# Shaping a minibinder against hydroxymethylpyrimidine kinase

The target is hydroxymethylpyrimidine kinase from Hyphomicrobiales.

Target sequence: MALRREPHVLVVGGSDSSGGAGIARDIETVSAFGLRSCLAITAVTVQTHSAVEHVKLVPSELVAAQMRAAFAANAVAAVKIGMIGTSAAVEAVGAVLVNRQVPVILDPVLASTSGRNLLADDAINMLRHDLMPICRLVTPNLVELAAFTGSSPAADEEGACRQAEELSRTVRTAVLVKGGHAQGTRCVDVLLQPNQPAVRFEAPRLPREMRGTGCMMASAVAASLALGASLEASVRQAKQHVFDALAGSKDIGPIS

Starting binder: MREKFRKRFRKKGEEGDSDGQYDLMMEARNYIADEFGLSDAQANELKLAEAQFRLDLRREPNYGSMTADEIADLTWDFLEKKAAEIKQ

Modelled complex:
């Protein structure tokens, strides 16, 4: 009897010693969707919940080797990419993925949740040119979106959507803008796809904070796509997952 | 449109603006997809093919000695040929 291979989500990203973000958060999220994870570590970081103290990047050829080994060992049904670090690593990751026929979700992390810059400036353009075009979805926040479009962060939802439409048109990849409404009682994310109308995802703003919600969002989308949902349904399921995690959190009040 | 792409690509090369050259490649891809009337699925196929083409081109032993004009011509020829194949 042939061995049946369980579907996996390949998580490409950095380790966060605090467990608040990074690979650990991704694994938890994928597991919550009933799937297994396989990993490619891009960096080992020394983090607390308030600071990044040290980052040791994994050589780009070793990142690629981990990815190839994960594909060889598993039925990979989706890929989630977080922290990469360098343009050499961006190129190496892209080279592994360009001929794989699996959905790739990019969380284009520029800085840690504690504010440390995690992506070299020269790598920002490499992400746009080499990696985003091979992705199913890119999930920038407002600061990241501005960086990828060579602009200042948008002041309102209309400006964020213009930047996202520009990026989506250029790379021909769907863009989910996280935090398109920075103030008020509602959290709004907007999905922009080439040649399609924008789709808004609203949720009540909870008086709670949690590190790693961006990681959770992207890995939840990857897991939902791996289960066969459409992109729009996957974003909706991912937003619900993040909302439920925040609602169940014992951490109270904003962390600015 | 080919000649406009070639001239702009050369200018970016003279300026040392490799990011601008990659932007022009993506613009050319989008233009050619529209010119061949590719569906969304077909345009996505061209996009992935162009991404693979760029990786292969950078791996060529003589890539470092190619002129901007040579890279532009190879790029445009690839895009037109691939779009035609996809449209069939």
């Amino acid at each position: 009897m042939a061995l049946r291979r369980e579907p996996h989500v390949l998580v490409v990203g950095g380790s966060d010693s605090s467990g608040g973000a990074g690979i650990a958060r991704d694994i938890e999220t994928v597991s919550a969707f009933g799937l297994r994870s396989c990993l490619a570590i891009t960096a080992v970081t020394v983090q607390t919940h308030s600071a990044v103290e040290h980052v040791k990047l994994v050589p780009s050829e070793l990142v690629a080797a981990q990815m190839r080994a994960a594909f060889a060992a598993n039925a990979v049904a989706a890929v989630k990419i977080g922290m990469i670090g360098t343009s050499a690593a961006v190129e190496a990751v892209g080279a592994v993925l360009v001929n794989r026929q699996v959905p790739v979700i990019l969380d284009p992390v520029l800085a840690s949740t504690s504010g440390r810059n995690l992506l070299a400036d020269d790598a920002i353009n490499m992400l746009r040119h080499d990696l985003m075009p091979i992705c199913r979805l890119v999930t920038p926040n407002l600061v990241e979106l501005a960086a990828f479009t060579g602009s200042s962060p948008a002041a309102d939802e209309e400006g964020a959507c213009r930047q996202a439409e520009e990026l989506s048109r250029t790379v021909r990849t769907a863009v989910l803008v996280k935090g398109g409404h920075a103030q008020g009682t509602r959290c709004v994310d907007v999905l922009l796809q080439p040649n399609q109308p924008a789709v808004r995802f609203e949720a009540p703003r909870l008086p709670r904070e949690m590190r790693g919600t961006g990681c959770m969002m992207a890995s939840a989308v990857a897991a939902s796509l791996a289960l066969g949902a459409s992109l729009e349904a996957s974003v909706r399921q991912a937003k619900q997952h993040v909302f439920d995690a925040l609602a169940g959190s014992k951490d109270i009040g904003p962390i600015s | 449109m080919r000649e406009k792409f070639r001239k702009r690509f050369r200018k970016k090369g003279e300026e040392g603006d490799s990011d601008g050259q990659y932007d022009l490649m993506m613009e050319a891809r989008n233009y050619i997809a529209d010119e061949f009337g590719l569906s969304d699925a077909q345009a996505n196929e061209l996009k992935l093919a162009e991404a693979q083409f760029r990786l292969d081109l950078r791996r060529e032993p003589n890539y470092g000695s190619m002129t901007a004009d040579e890279i532009a011509d190879l790029t445009w020829d690839f895009l037109e040929k691939k779009a035609a194949e996809i449209k069939q």

Every structure and binding outcome described here is a computational prediction, not a measurement.

## Polar side chains on binder helices 2 and 3

The first mutant combines D23A and K47E and is predicted to bind far worse than the template (the best design so far, here the starting binder). Binder Asp23 forms a salt bridge with target Arg128, which alanine cannot do. Binder Lys47 packs against target Pro133 and Arg172 and hydrogen-bonds to their backbones and to Thr173, whereas glutamate cannot donate to backbone carbonyls. The mutant has no reliable pose, and either swap could be responsible.

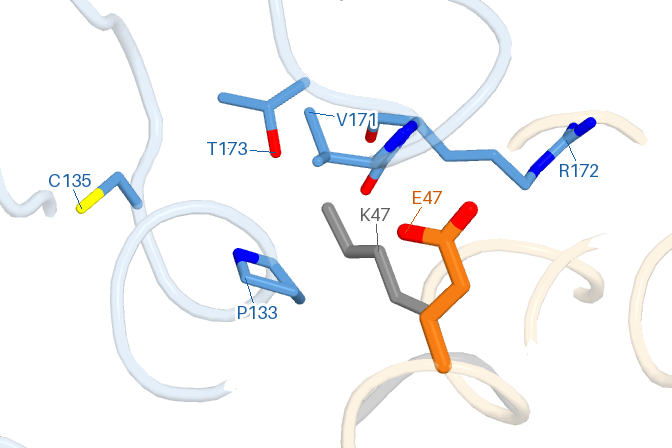
K47E laid onto the template's pose near target Pro133, Arg172 and Thr173, with the old side chain gray, the new one orange and target residues blue. In every panel, a dashed line is a polar contact in that particular model; some don't hold up in repeat predictions, and the text doesn't count them.

With N30F, computed binding goes down sharply. Asn30, on binder helix 2, hydrogen-bonds to the backbone of target Arg169 and rests against Arg172. Phenylalanine adds bulk and cannot make that bond, which may be why the model no longer places the binder with confidence.

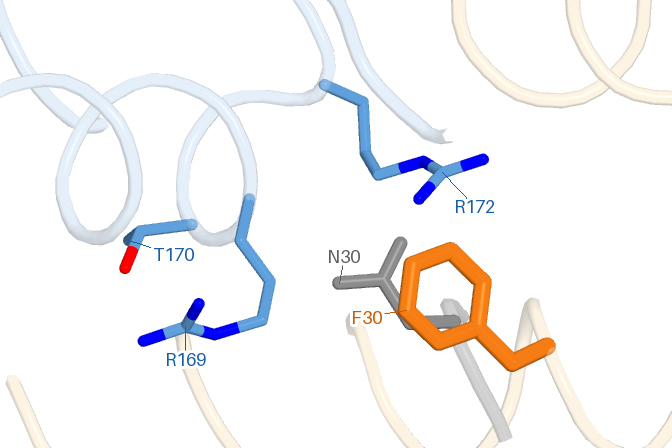
N30F beside target Arg169, Thr170 and Arg172.

Predicted affinity falls steeply with R59Q, and the pose becomes uncertain. Arg59, on binder helix 3, only grazes target Ala95, so its contacts do not explain the loss.

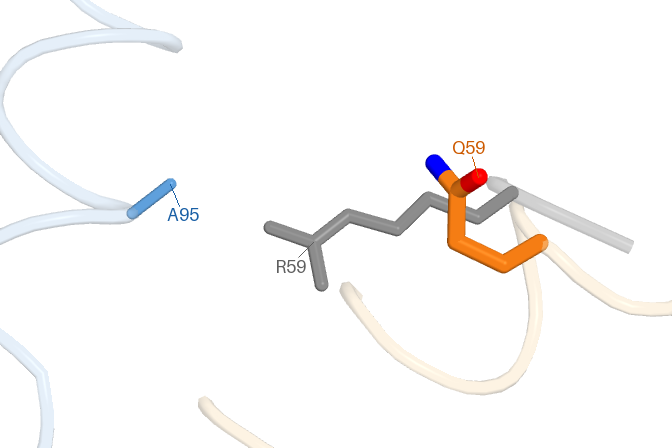
R59Q beside target Ala95.

For R29N, predicted binding is much weaker. Arg29 reaches from binder helix 2 to hydrogen-bond with the backbone of target Thr170. Asparagine is probably too short to span that gap, and no dependable pose emerges.

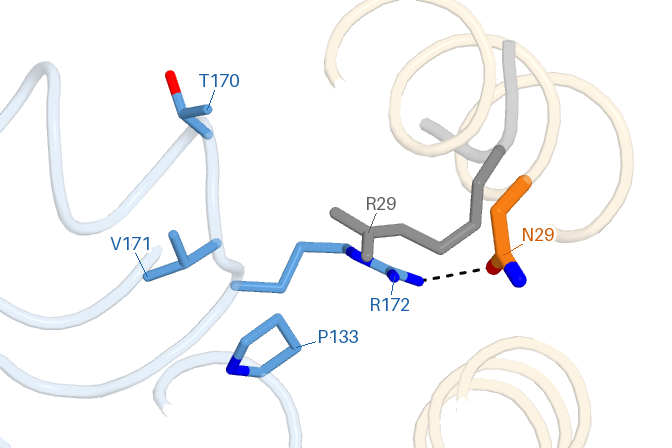
R29N near target Pro133, Thr170, Val171 and Arg172.

Pairing N30L with R54Y gives a mutant predicted to bind far worse. Leucine cannot reproduce binder Asn30's bond to the backbone of target Arg169. On helix 3, tyrosine removes the charge of binder Arg54, which forms a salt bridge with target Asp130 while packing on His129 and bonding to its backbone. No trustworthy pose is found, and the two effects cannot be separated. The starting binder remains the template.

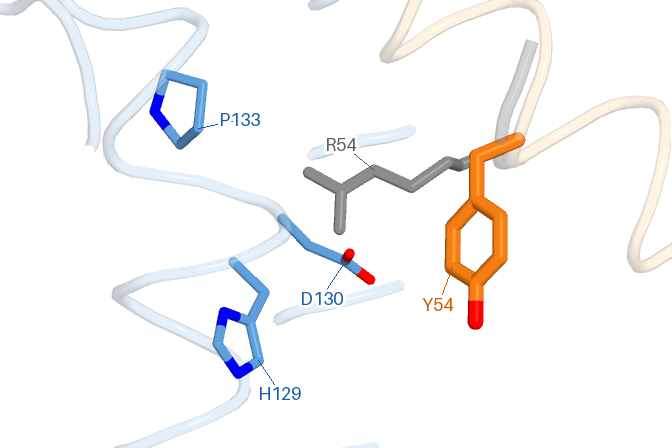
R54Y laid onto the template's pose near target His129, Asp130 and Pro133.

## Around the target's Asn125 and His129

Y22T raises predicted affinity and becomes the template. Threonine packs against target His129 just as tyrosine does, so this helix 2 position does not seem to need a ring. Elsewhere, binder Glu27 gains a salt bridge with target Arg169, while binder Asp19 loses a backbone hydrogen bond with His129. The smaller side chain may let the helix settle differently.

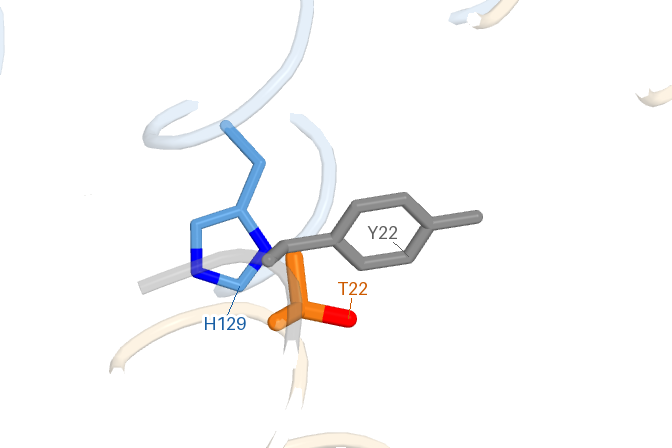
Y22T beside target His129.

When D19E and R59Q are made together, computed binding goes down a long way. Binder Asp19 packs and hydrogen-bonds with target Asn125, but the longer glutamate holds no lasting contact. Binder Gln59 brushes target Glu91 instead of Ala95, and binder Met26 newly packs on target Arg128, suggesting a shifted pose. R59Q alone already hurts the starting design, so the loss cannot be pinned on D19E.

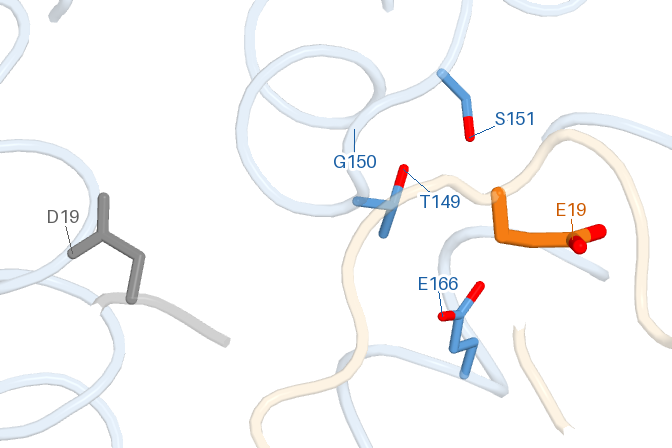
D19E near target Thr149, Gly150, Ser151 and Glu166, with the old binder laid onto the new pose.

## Binder helix 3 and the neighbouring charges

The L55D mutant is predicted to bind much worse. Binder Leu55 lies against target Ala95 and Val98. Aspartate brings a charge to this nonpolar patch, close to the target's acidic Glu91, a likely reason that the binder's placement becomes uncertain.

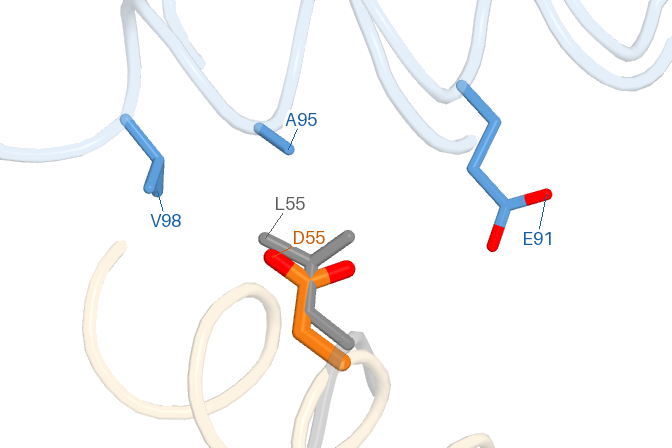
L55D laid onto the template's pose near target Glu91, Ala95 and Val98.

With N44D, predicted binding is stronger, and the swap joins the template. Binder Asn44 makes only glancing contact with target Arg172, whereas aspartate forms a salt bridge with it. The two side chains are nearly the same shape, so the added charge is the likely source of the gain.

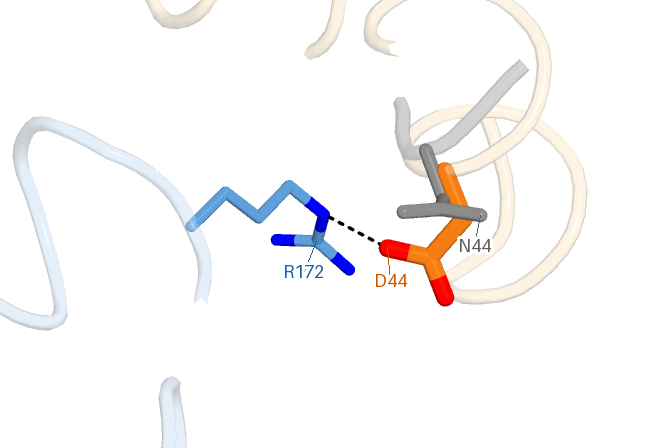
N44D beside target Arg172.

Computed binding goes up with L55M, which is carried forward. Methionine keeps leucine's packing on target Ala95 and Val98 and extends it to Gly94 and Asp130. Binder Asp19 also gains packing on target His129, and binder Arg54 bonds to that histidine's backbone. Together with L55D, this suggests that the site suits a nonpolar chain, especially one flexible enough to lie along the target helix.

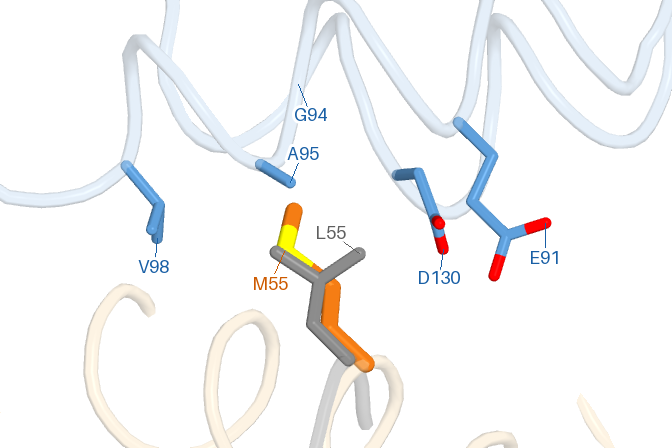
L55M among target Glu91, Gly94, Ala95, Val98 and Asp130.

R58Y makes predicted affinity fall sharply. Binder Arg58 packs on target Glu91 and forms salt bridges with both Glu91 and Asp130. Neutral tyrosine cannot pair with these acids and keeps no consistent contact. Farther away, binder Glu27 loses its hydrogen bond to target Thr170, and binder Asp40 loses its backbone bond and salt bridge with target Arg172, so Arg58 may help hold the whole pose.

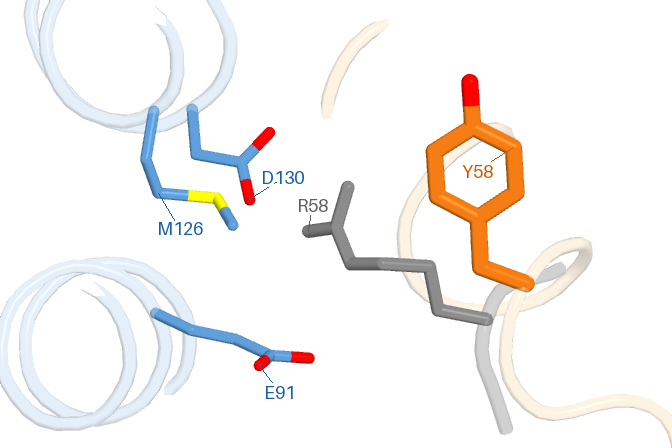
R58Y near target Glu91, Met126 and Asp130.

A mutant carrying E27A and D44N is predicted to bind far worse. Binder Glu27, on helix 2, gives up its salt bridge with target Arg169 and its hydrogen bond to Thr170, and position 44 gives up its salt bridge with target Arg172. Neither replacement stays in touch with the target, and binder Asp40's backbone bond to Arg172 also disappears. Undoing N44D probably contributes, but the share due to E27A is unknown.

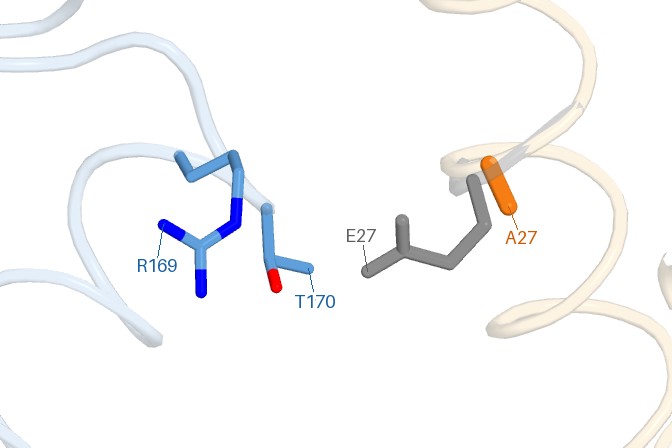
E27A beside target Arg169 and Thr170.

## Packing near the target's Ile134, Thr170 and Arg172

With A51L and E60R, predicted affinity rises, and both enter the template. Ala51, on binder helix 3, scarcely reaches target Val98 and Ile134, while leucine packs against both and against Asp130. Binder Glu27 loses its bond to target Thr170, and binder Gln52 stops packing on Val98. Position 60, in a binder loop, has no stable target contact before or after. Filling the space at 51 is a plausible explanation, but neither swap is tested alone, and the charge reversal could matter too.

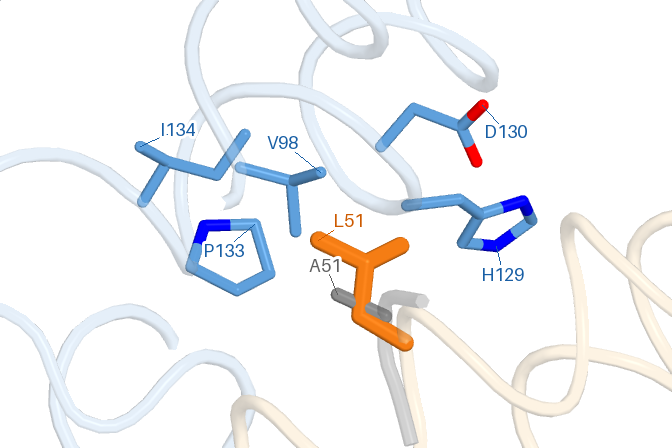
A51L among target Val98, His129, Asp130, Pro133 and Ile134.

Combining M26L with L51M leaves predicted binding much weaker. Met26, on binder helix 2, packs across target His129, Thr170 and Val171, but the shorter, branched leucine only skims the first two. At binder position 51, methionine keeps Asp130 and Ile134 but trades Val98 for Pro133. Both swaps remain nonpolar, so shape is the likely issue, though either site could dominate.

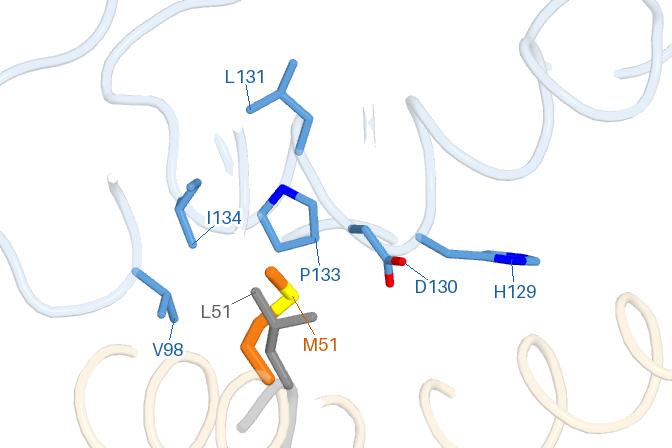
L51M among target Val98, His129, Asp130, Pro133 and Ile134.

Under A43M, computed binding goes down, and the template stays as it is. Both side chains pack from binder helix 3 onto target Arg172, but the contacts around them rearrange. Binder Asn30 gains packing on Arg172 and a bond to the backbone of target Thr170, and binder Asp34 gains a salt bridge with Arg172. Binder Asp44 loses its own bridge, and binder Asp40 loses hydrogen bonds with target Arg172 and Asn195. The extra bulk may push the arginine toward less favorable partners.

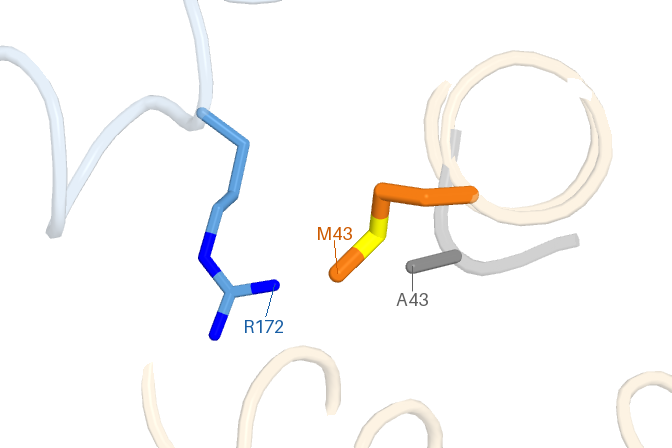
A43M beside target Arg172.

## What the target wants from a binder

The best design carries Y22T, N44D, A51L, L55M and E60R. It has a confidently modelled interface and is predicted to bind far better than the starting binder.

Final binder: MREKFRKRFRKKGEEGDSDGQTDLMMEARNYIADEFGLSDAQADELKLAELQFRMDLRRRPNYGSMTADEIADLTWDFLEKKAAEIKQ

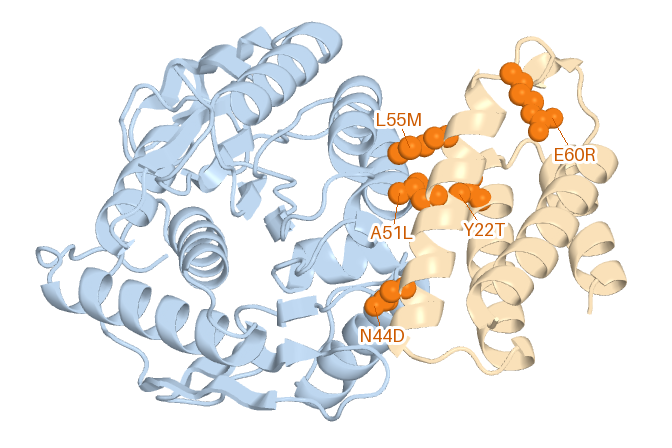
The final complex, with the target pale blue, the binder pale orange and the side chains that differ from the start as orange spheres.

The predictions favor a nonpolar core shaped to the target. Binder Met55 covers target Gly94, Ala95 and Val98, Leu51 fits against target Val98 and Ile134, and Met26 spans target His129, Thr170 and Val171. At binder position 22, threonine is preferred to tyrosine against target His129.

Around that core, they favor complementary charges: binder arginines at 54 and 58 for target Asp130, with Arg58 also reaching Glu91, and binder aspartates at 23 and 44 for target Arg128 and Arg172. The target's backbone needs hydrogen-bond donors, supplied by binder Asn30 at Arg169, Arg29 at Thr170, and Lys47 at Pro133 and Arg172. Binder Asp19, Gln52 and Asp40 add hydrogen bonds to target Asn125, Asn99 and Asn195, respectively. The evidence for positions 19, 23, 26, 47, 51 and 54 comes from contacts and paired swaps, so their individual preferences are less certain.

The predictions argue against an acid at binder position 55, an aromatic ring at 30 or 58, a shortened side chain at 29, and extra bulk at 43. They also favor keeping binder Arg59, even though it hardly meets the target.